Substitutions in a nanobody against a bacterial SnoaL-like protein

The target was a bacterial SnoaL-like domain-containing protein, and the sequence used may represent one domain of it.

Target sequence: MLTRVAAGALQDPAMSASQPNQDESAIRGLVEVLVRAIRTKDADLAMSVFAPEVESFDLGPGLRHGGGKPFHDRWCKLFEAYRGEIDYDVHDWVVWVGSDIAFSHSLNRTGGTSPAGEMMQRWVRWTACYRRVDGRWRIVHEHVSVPADLKSGRAMLDQQPPQGTRAA

Starting nanobody (VHH): QVQLQESGGGLVQAGGSLRLSCAASGSTFSILVLGWYRQAPGKQRELVAVIGSKGPISADSVKGRFTISRDNAKNTVYLQMDSLRPEDTAVYYCNAQALREGISDYWGQGTQVTVSS

Folding the sequences together gives this model.
């Protein structure tokens, strides 16, 4: 049962307590850890926000990617594509939180410098799905995408948000 | 498996300092991240600070007051807690996240920190 939308279902007792949503704060903290891990190129820390059973739909080859060492290696390869720190921001972040399942969506900006010194920036759509197990939230699924041009069949890598977005 | 042993908790007056230690033993070669979490009475466990291979991240509520560090050779993580406040009172748990057939969490038994006004 989601706590952000009045859907006509019985309300969760935690909602009636009027506490700031500690689950939402925990999930926001998890995302902040991921953002810092990406900015500093810390693949170990990036892995820490994902559940062992994670399934990732991401850009690049492969329809899906599981957790474990191959996922860690993919983070390392991503980080090797940048010289120095990575600019990484999560914008227009919206989260819906149930008792043990949540999901979020946002527009994420990745920027930085290539190994050859060229400036790079890309906006992607990010959906993340979370589970709470033993009082701890983790990402169990994510989907990263860019729009596709149906006429050409090409990924539209240079799309930008239509008017100013807000960083989370 | 990984075993974690916390030490350093206790009673301290507001404004004081404590240093927590957590030593990891067992199959420690797979540890990716070490960290500290805390749980106050009636609240859920919350992140205090974590440290991977590149450096620390601390929660906003403790930033500037708490410093996490690690000794990779000993697989030990420390939490230096300065300028302690009564709201820091909680059981503090050490956490290790290891890459073994996925990411596994290991927790210590916890150490009580009590900050009196």
């Amino acid at each position: 049962m989601l706590t952000r939308v009045a859907a006509g279902a019985l309300q969760d007792p935690a909602m009636s307590a009027s506490q700031p949503n500690q689950d939402e704060s925990a999930i926001r903290g998890l995302v902040e850890v991921l953002v810092r891990a990406i900015r500093t190129k810390d693949a170990d820390l990036a892995m820490s926000v994902f559940a062992p059973e994670v399934e990732s739909f991401d850009l690049g080859p492969g329809l899906r990617h599981g957790g474990g060492k191959p996922f860690h290696d993919r983070w390392c390869k991503l980080f090797e594509a940048y010289r120095g720190e990575i600019d990484y921001d999560v914008h227009d972040w919206v989260v819906w939180v149930g008792s043990d399942i949540a999901f979020s969506h946002s527009l994420n900006r990745t920027g930085g410098t290539s190994p050859a010194g060229e400036m790079m920036q890309r906006w992607v759509r990010w959906t993340a799905c979370y589970r709470r197990v033993d009082g701890r939230w983790r990402i169990v699924h994510e989907h990263v995408s860019v729009p596709a041009d149906l006429k050409s069949g090409r990924a539209m890598l240079d799309q930008q948000p239509p008017q100013g977005t807000r960083a989370a | 498996q990984v075993q974690l042993q916390e030490s350093g908790g206790g009673l301290v007056q507001a404004g004081g300092s404590l240093r927590l230690s957590c030593a990891a033993s067992g199959s420690t070669f797979s540890i990716l991240v070490l960290g500290w979490y805390r749980q106050a009475p009636g609240k859920q466990r919350e992140l205090v600070a974590v440290i991977g291979s590149k450096g620390p991240i601390s929660a906003d509520s403790v930033k500037g007051r708490f410093t996490i560090s690690r000794d990779n050779a000993k697989n030990t993580v420390y939490l230096q807690m300065d300028s302690l406040r009564p709201e820091d009172t909680a059981v503090y748990y050490c956490n290790a996240q290891a890459l073994r057939e996925g990411i596994s969490d290991y927790w210590g038994q916890g150490t009580q920190v009590t900050v009196s006004s």

The site was largely helical, running from target Glu32 to Ser48 through a loop containing Lys41 and Asp42. It also took in Gln22, the region around Lys69, and the strand residues Arg136 and Arg138. Both chains are numbered sequentially, without an antibody numbering scheme. Every structure, and every gain, loss or lack of change described here, was estimated by computation rather than measured. Substitutions were made in the nanobody, and each mutant was compared with the template, meaning the best design up to that point.

V33F replaced a CDR1 valine that packed against target Asp44, Leu45 and Ser48. The mutant was predicted to bind much worse and could not be placed reliably on the target. A phenyl ring was probably too bulky for a position so close to the helix.

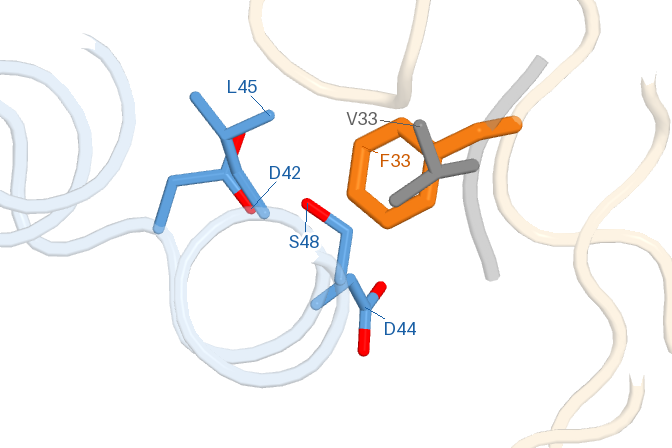
V33F beside target Asp42, Asp44, Leu45 and Ser48, with the old side chain gray, the new one orange and target residues blue. The close-ups each come from a single predicted structure, whose polar contacts are dashed; the text goes by what most predictions agree on, which may be fewer bonds.

L32D and G52L were made together. Leu32 in CDR1 rested on target Asp44, while Gly52 in CDR2 only grazed target Asp42. Predicted binding was sharply reduced, and no dependable complex emerged. The new aspartate may have been repelled by Asp44, or the leucine may have crowded the loop, but their effects could not be separated.

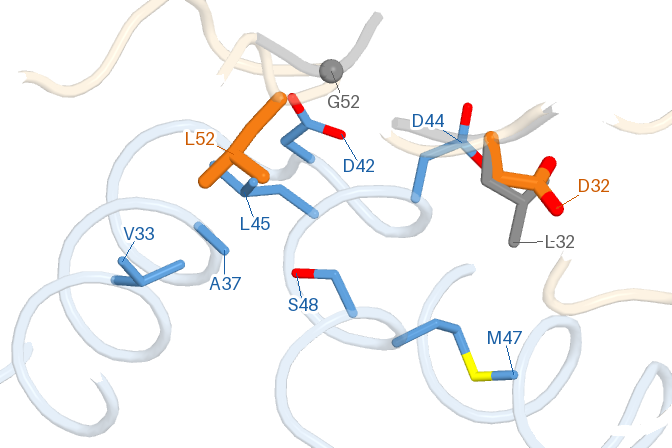
L32D and G52L, overlaid on the template's pose, near target Asp42, Asp44 and Leu45.

Another mutant combined G55P, at a CDR2 glycine in marginal contact with target Asp42, and L99T, at a CDR3 leucine lying against target Gly68 and Lys69. The pair was predicted to diminish binding greatly, leaving the binding mode uncertain. Proline restricts the backbone and threonine offers less hydrophobic surface than leucine, so either could have contributed.

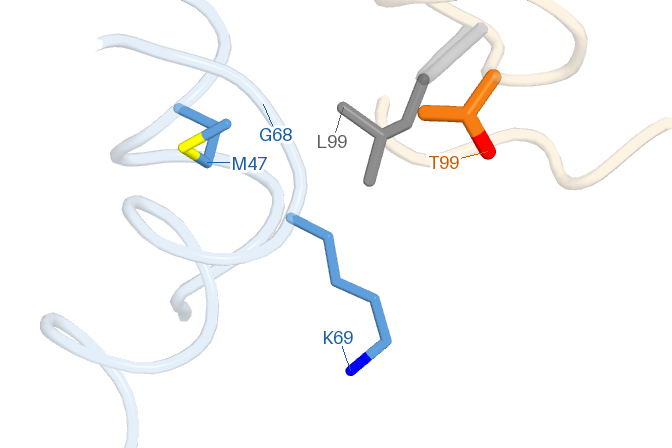
L99T, overlaid on the template's pose, with target Met47, Gly68 and Lys69.

S58Y altered a CDR2 serine that had no lasting contact with the target. This mutant was predicted to bind worse, and its position on the target was poorly defined. The contacts did not explain the loss.

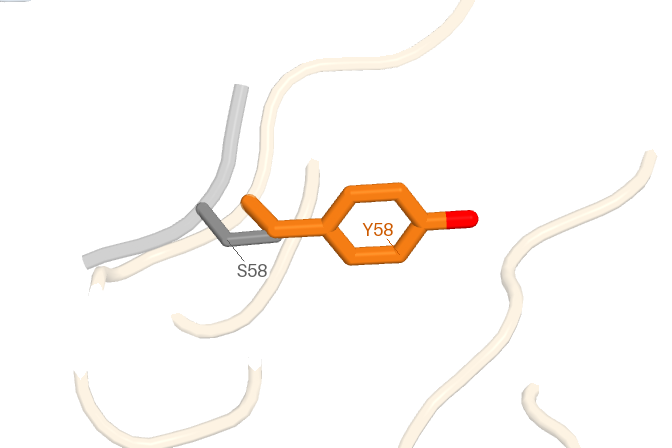
S58Y, with no target residue close enough to be drawn.

D105E lengthened a CDR3 aspartate that formed salt bridges with target Arg136 and Arg138. Predicted binding was improved, and the mutant became the template. Glu105 gave up the bridge to Arg138 but kept the one to Arg136 and now also packed against that residue. Elsewhere, nanobody Lys43 came to rest on target Gln22. The extra methylene may have let the side chain lie along the arginine while still pairing with its charge.

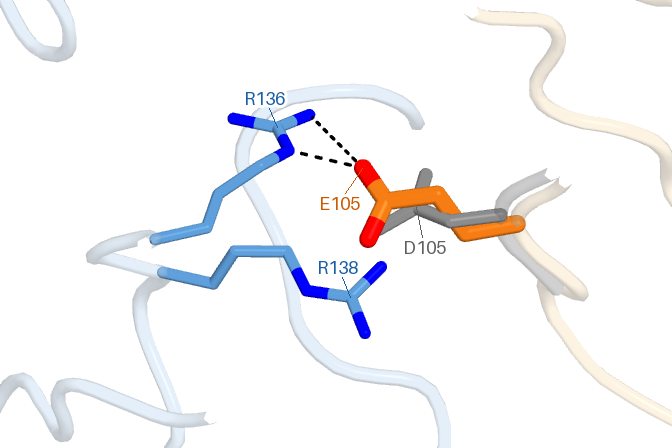
D105E with target Arg136 and Arg138.

I103V shortened a CDR3 isoleucine that packed on target Met47. Predicted binding was essentially unchanged, and the template kept Ile103. The valine only brushed target Met47 and Pro52, and the contact between nanobody Lys43 and target Gln22 disappeared. Close packing at these spots apparently mattered little.

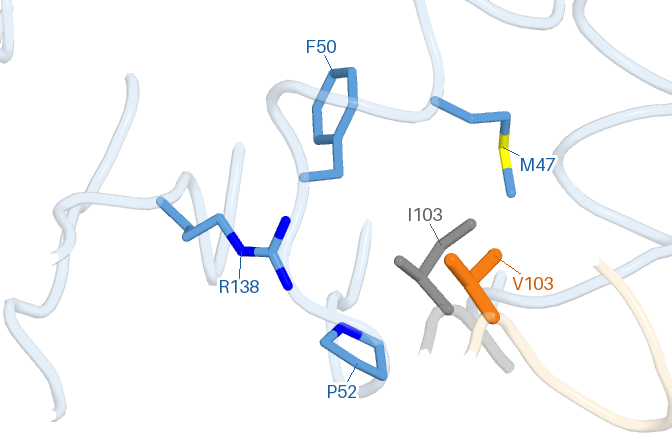
I103V with target Met47, Phe50, Pro52 and Arg138.

K54H changed a CDR2 lysine that lay against target Lys41 and Asp42 and shared a backbone hydrogen bond with Asp42. The substitution was predicted to diminish binding severely, and no trustworthy pose was found. Histidine is shorter, stiffer and mostly uncharged, so it may have lost both lysine's fit along the loop and its attraction to the aspartate.

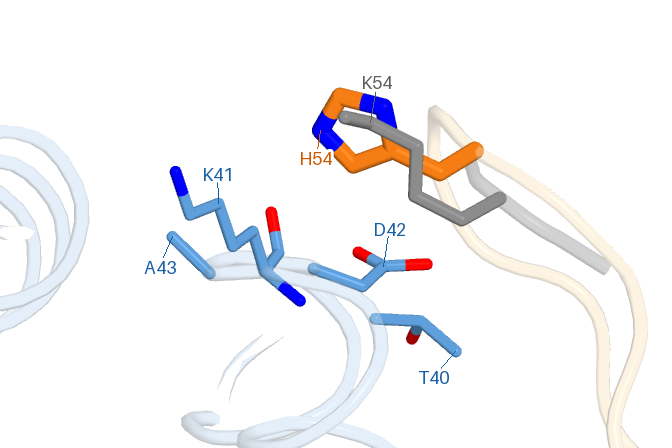
K54H with target Thr40, Lys41, Asp42 and Ala43.

S53T added a methyl group to the neighboring CDR2 serine, which hydrogen-bonded to target Asp42 through both backbone and side chain. The mutant was predicted to bind far worse and had no well-defined placement. Since threonine retains the hydroxyl, the likely problem was its branching, which could crowd the loop or turn the hydroxyl away from its partner.

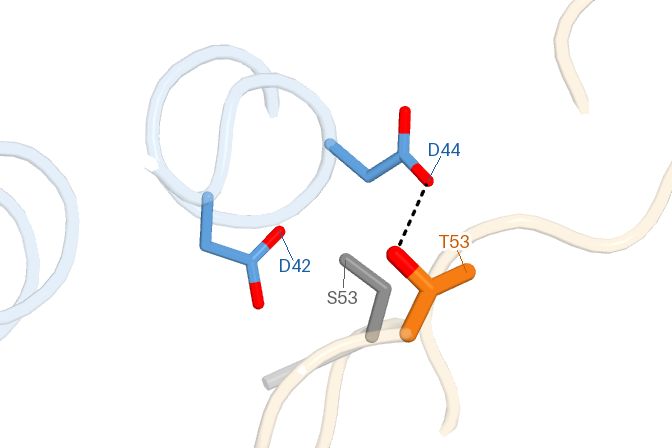
S53T with target Asp42 and Asp44.

G52D put an acidic side chain on the CDR2 glycine that skimmed target Asp42. Predicted binding fell steeply, with no reliable model of the complex. A carboxylate near target Asp42 and Asp44 would probably be repelled, and losing glycine's backbone freedom may also have hurt.

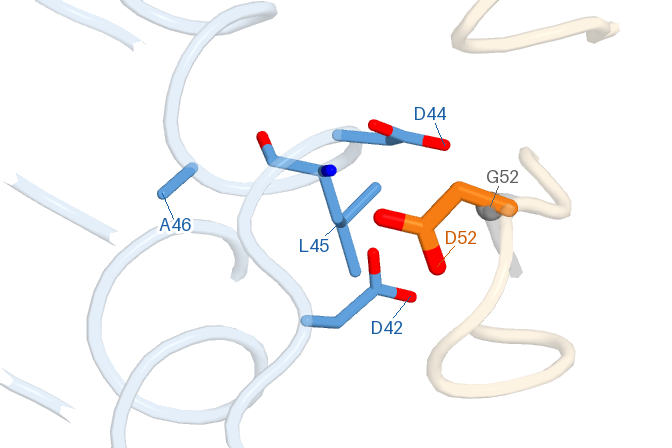
G52D, overlaid on the template's pose, with target Asp42, Asp44, Leu45 and Ala46.

G55S gave a hydroxyl-bearing side chain to the other CDR2 glycine in light contact with target Asp42. It was predicted to boost binding substantially and was carried into the template. Ser55 hydrogen-bonded to target Thr40 and Asp42, packed on Thr40, and made a backbone hydrogen bond with Asp42. Around it, nanobody Lys54 gained a hydrogen bond to the backbone of target Lys41, Ser53 settled against target Asp44, and Val50 met target Val33. Nanobody Val33 and Ile57 lost their packing on target Leu45. A small hydrogen-bond donor seemed to complete the polar network around Asp42, outweighing those losses.

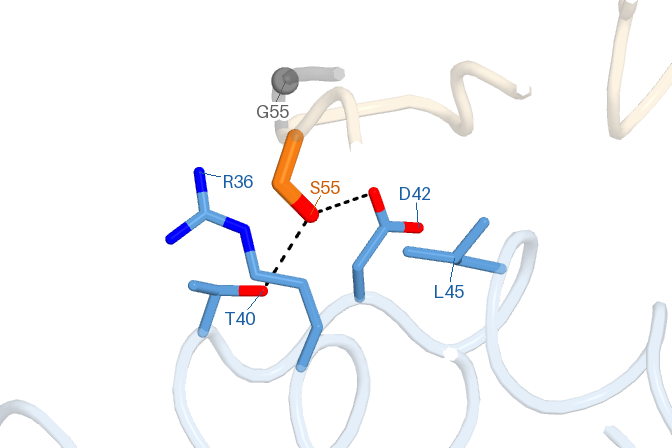
G55S with target Arg36, Thr40, Asp42 and Leu45.

P56S was paired with E101R. Pro56 in CDR2 made a backbone hydrogen bond with target Arg36, and Glu101 in CDR3 lay at the fringe of target Gly68 and Lys69. The mutant was predicted to bind better, so both substitutions entered the template. Ser56 kept the backbone bond and Arg101 remained just as peripheral. The contacts therefore offered no explanation, and neither substitution could be credited alone.

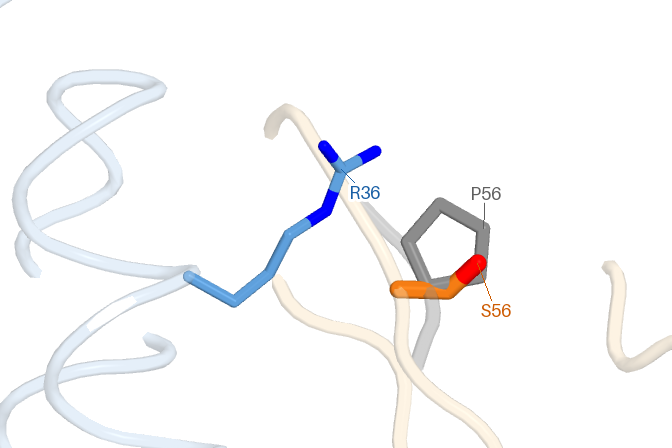
P56S with target Arg36.

I57Y replaced a CDR2 isoleucine that packed on target Glu32, Val33 and Arg36. Predicted binding stayed about the same, and Ile57 was retained. The tyrosine still lay on Glu32 and Val33 and added a hydrogen bond to Glu32, but no longer packed on Arg36. The gain and the loss may have canceled out.

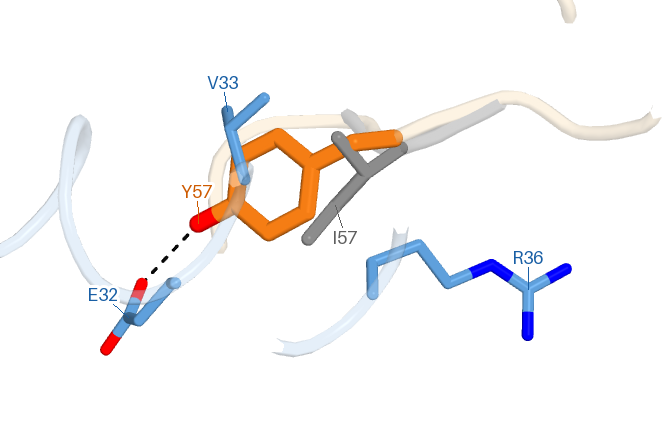
I57Y with target Glu32, Val33 and Arg36.

S56E introduced a negative charge at the CDR2 serine whose backbone bonded to target Arg36. It had little effect on predicted binding and was not adopted. The backbone bond persisted, and no salt bridge formed. Proline, serine and glutamate all supported this contact, suggesting that it depended little on the side chain.

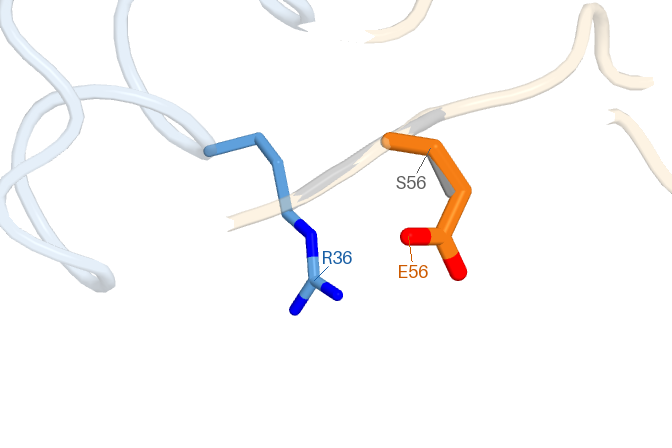
S56E with target Arg36.

V50W enlarged a CDR2 valine that packed against target Val33 and Leu45. The mutant was predicted to bind much worse, and its placement was unreliable. The indole ring was probably too large for this hydrophobic patch.

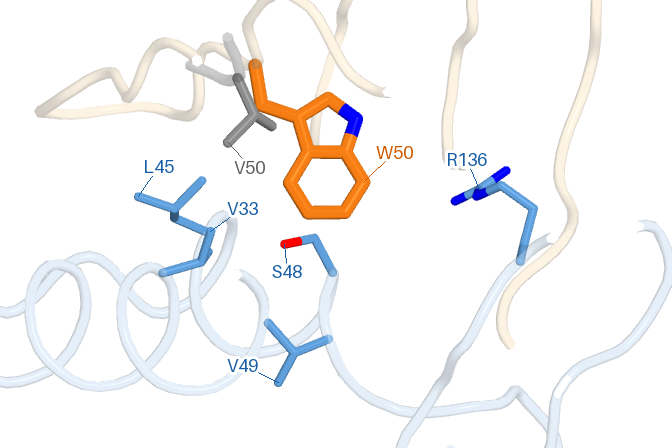
V50W with target Val33, Leu45, Ser48, Val49 and Arg136.

G52H and S53K changed adjacent CDR2 residues. Gly52 made glancing contact with target Asp42 and Leu45, while Ser53 hydrogen-bonded to target Asp42 and Asp44 and packed on Asp44. Predicted binding was greatly reduced, and the template stood. His52 did find room, hydrogen-bonding to Asp42 and packing on Asp42, Asp44 and Leu45, but Lys53 made no stable contact. Nanobody Leu32 lost its packing on target Asp44 and Met47, and Lys54 lost its bond to the backbone of target Lys41. New contacts elsewhere, including nanobody Leu99 on target Met47, did not compensate. Losing Ser53 was a plausible cause, given the S53T result, although the histidine may also have displaced its neighbors.

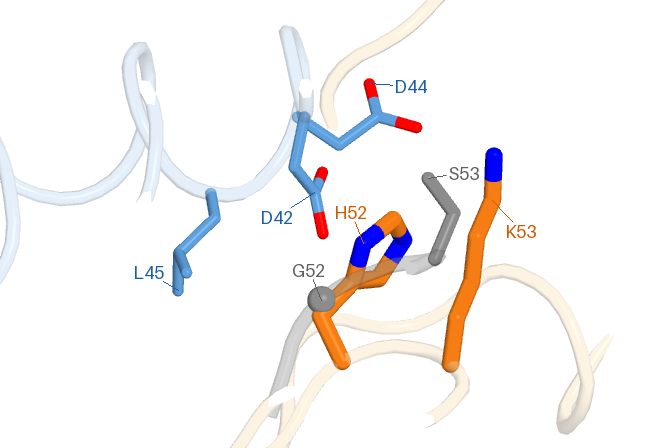
G52H and S53K with target Asp42, Asp44 and Leu45.

The best design carried G55S, P56S, E101R and D105E. It was predicted to bind far better than the starting nanobody, and its interface was modelled with confidence.

Final sequence: QVQLQESGGGLVQAGGSLRLSCAASGSTFSILVLGWYRQAPGKQRELVAVIGSKSSISADSVKGRFTISRDNAKNTVYLQMDSLRPEDTAVYYCNAQALRRGISEYWGQGTQVTVSS

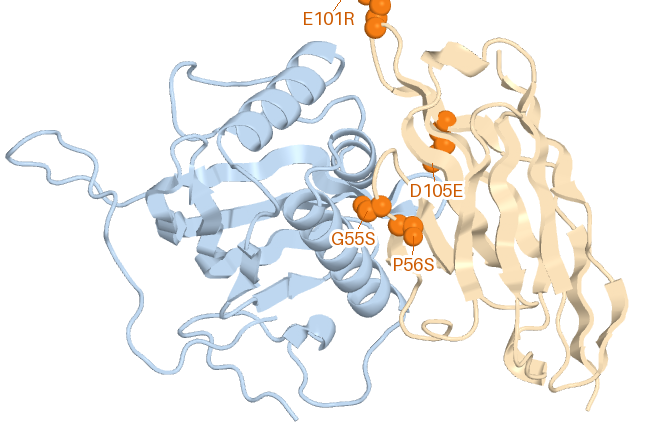
The whole final complex, with the target pale blue, the nanobody pale orange and the side chains that differ from the start as orange spheres.

Overall, the predictions favored a compact, polar CDR2 wrapped around target Asp42 and its neighbors Thr40, Lys41 and Asp44. On the nanobody, this meant serines at positions 53 and 55, lysine at 54, and glycine at 52, where no mutant with a replacement did well. Small hydrophobic side chains suited nanobody positions 33 and 50, facing the target's helices. Target Arg136 was better matched by glutamate than aspartate at position 105, with framework Tyr37 and Trp107 also against it. Positions 56, 57 and 103 tolerated the alternatives tested, while the leucines at 32 and 99 were never changed alone. The predictions argued against large aromatic rings at 33, 50 and 58, a negative charge at 52, histidine at 54, and even an extra methyl group at 53.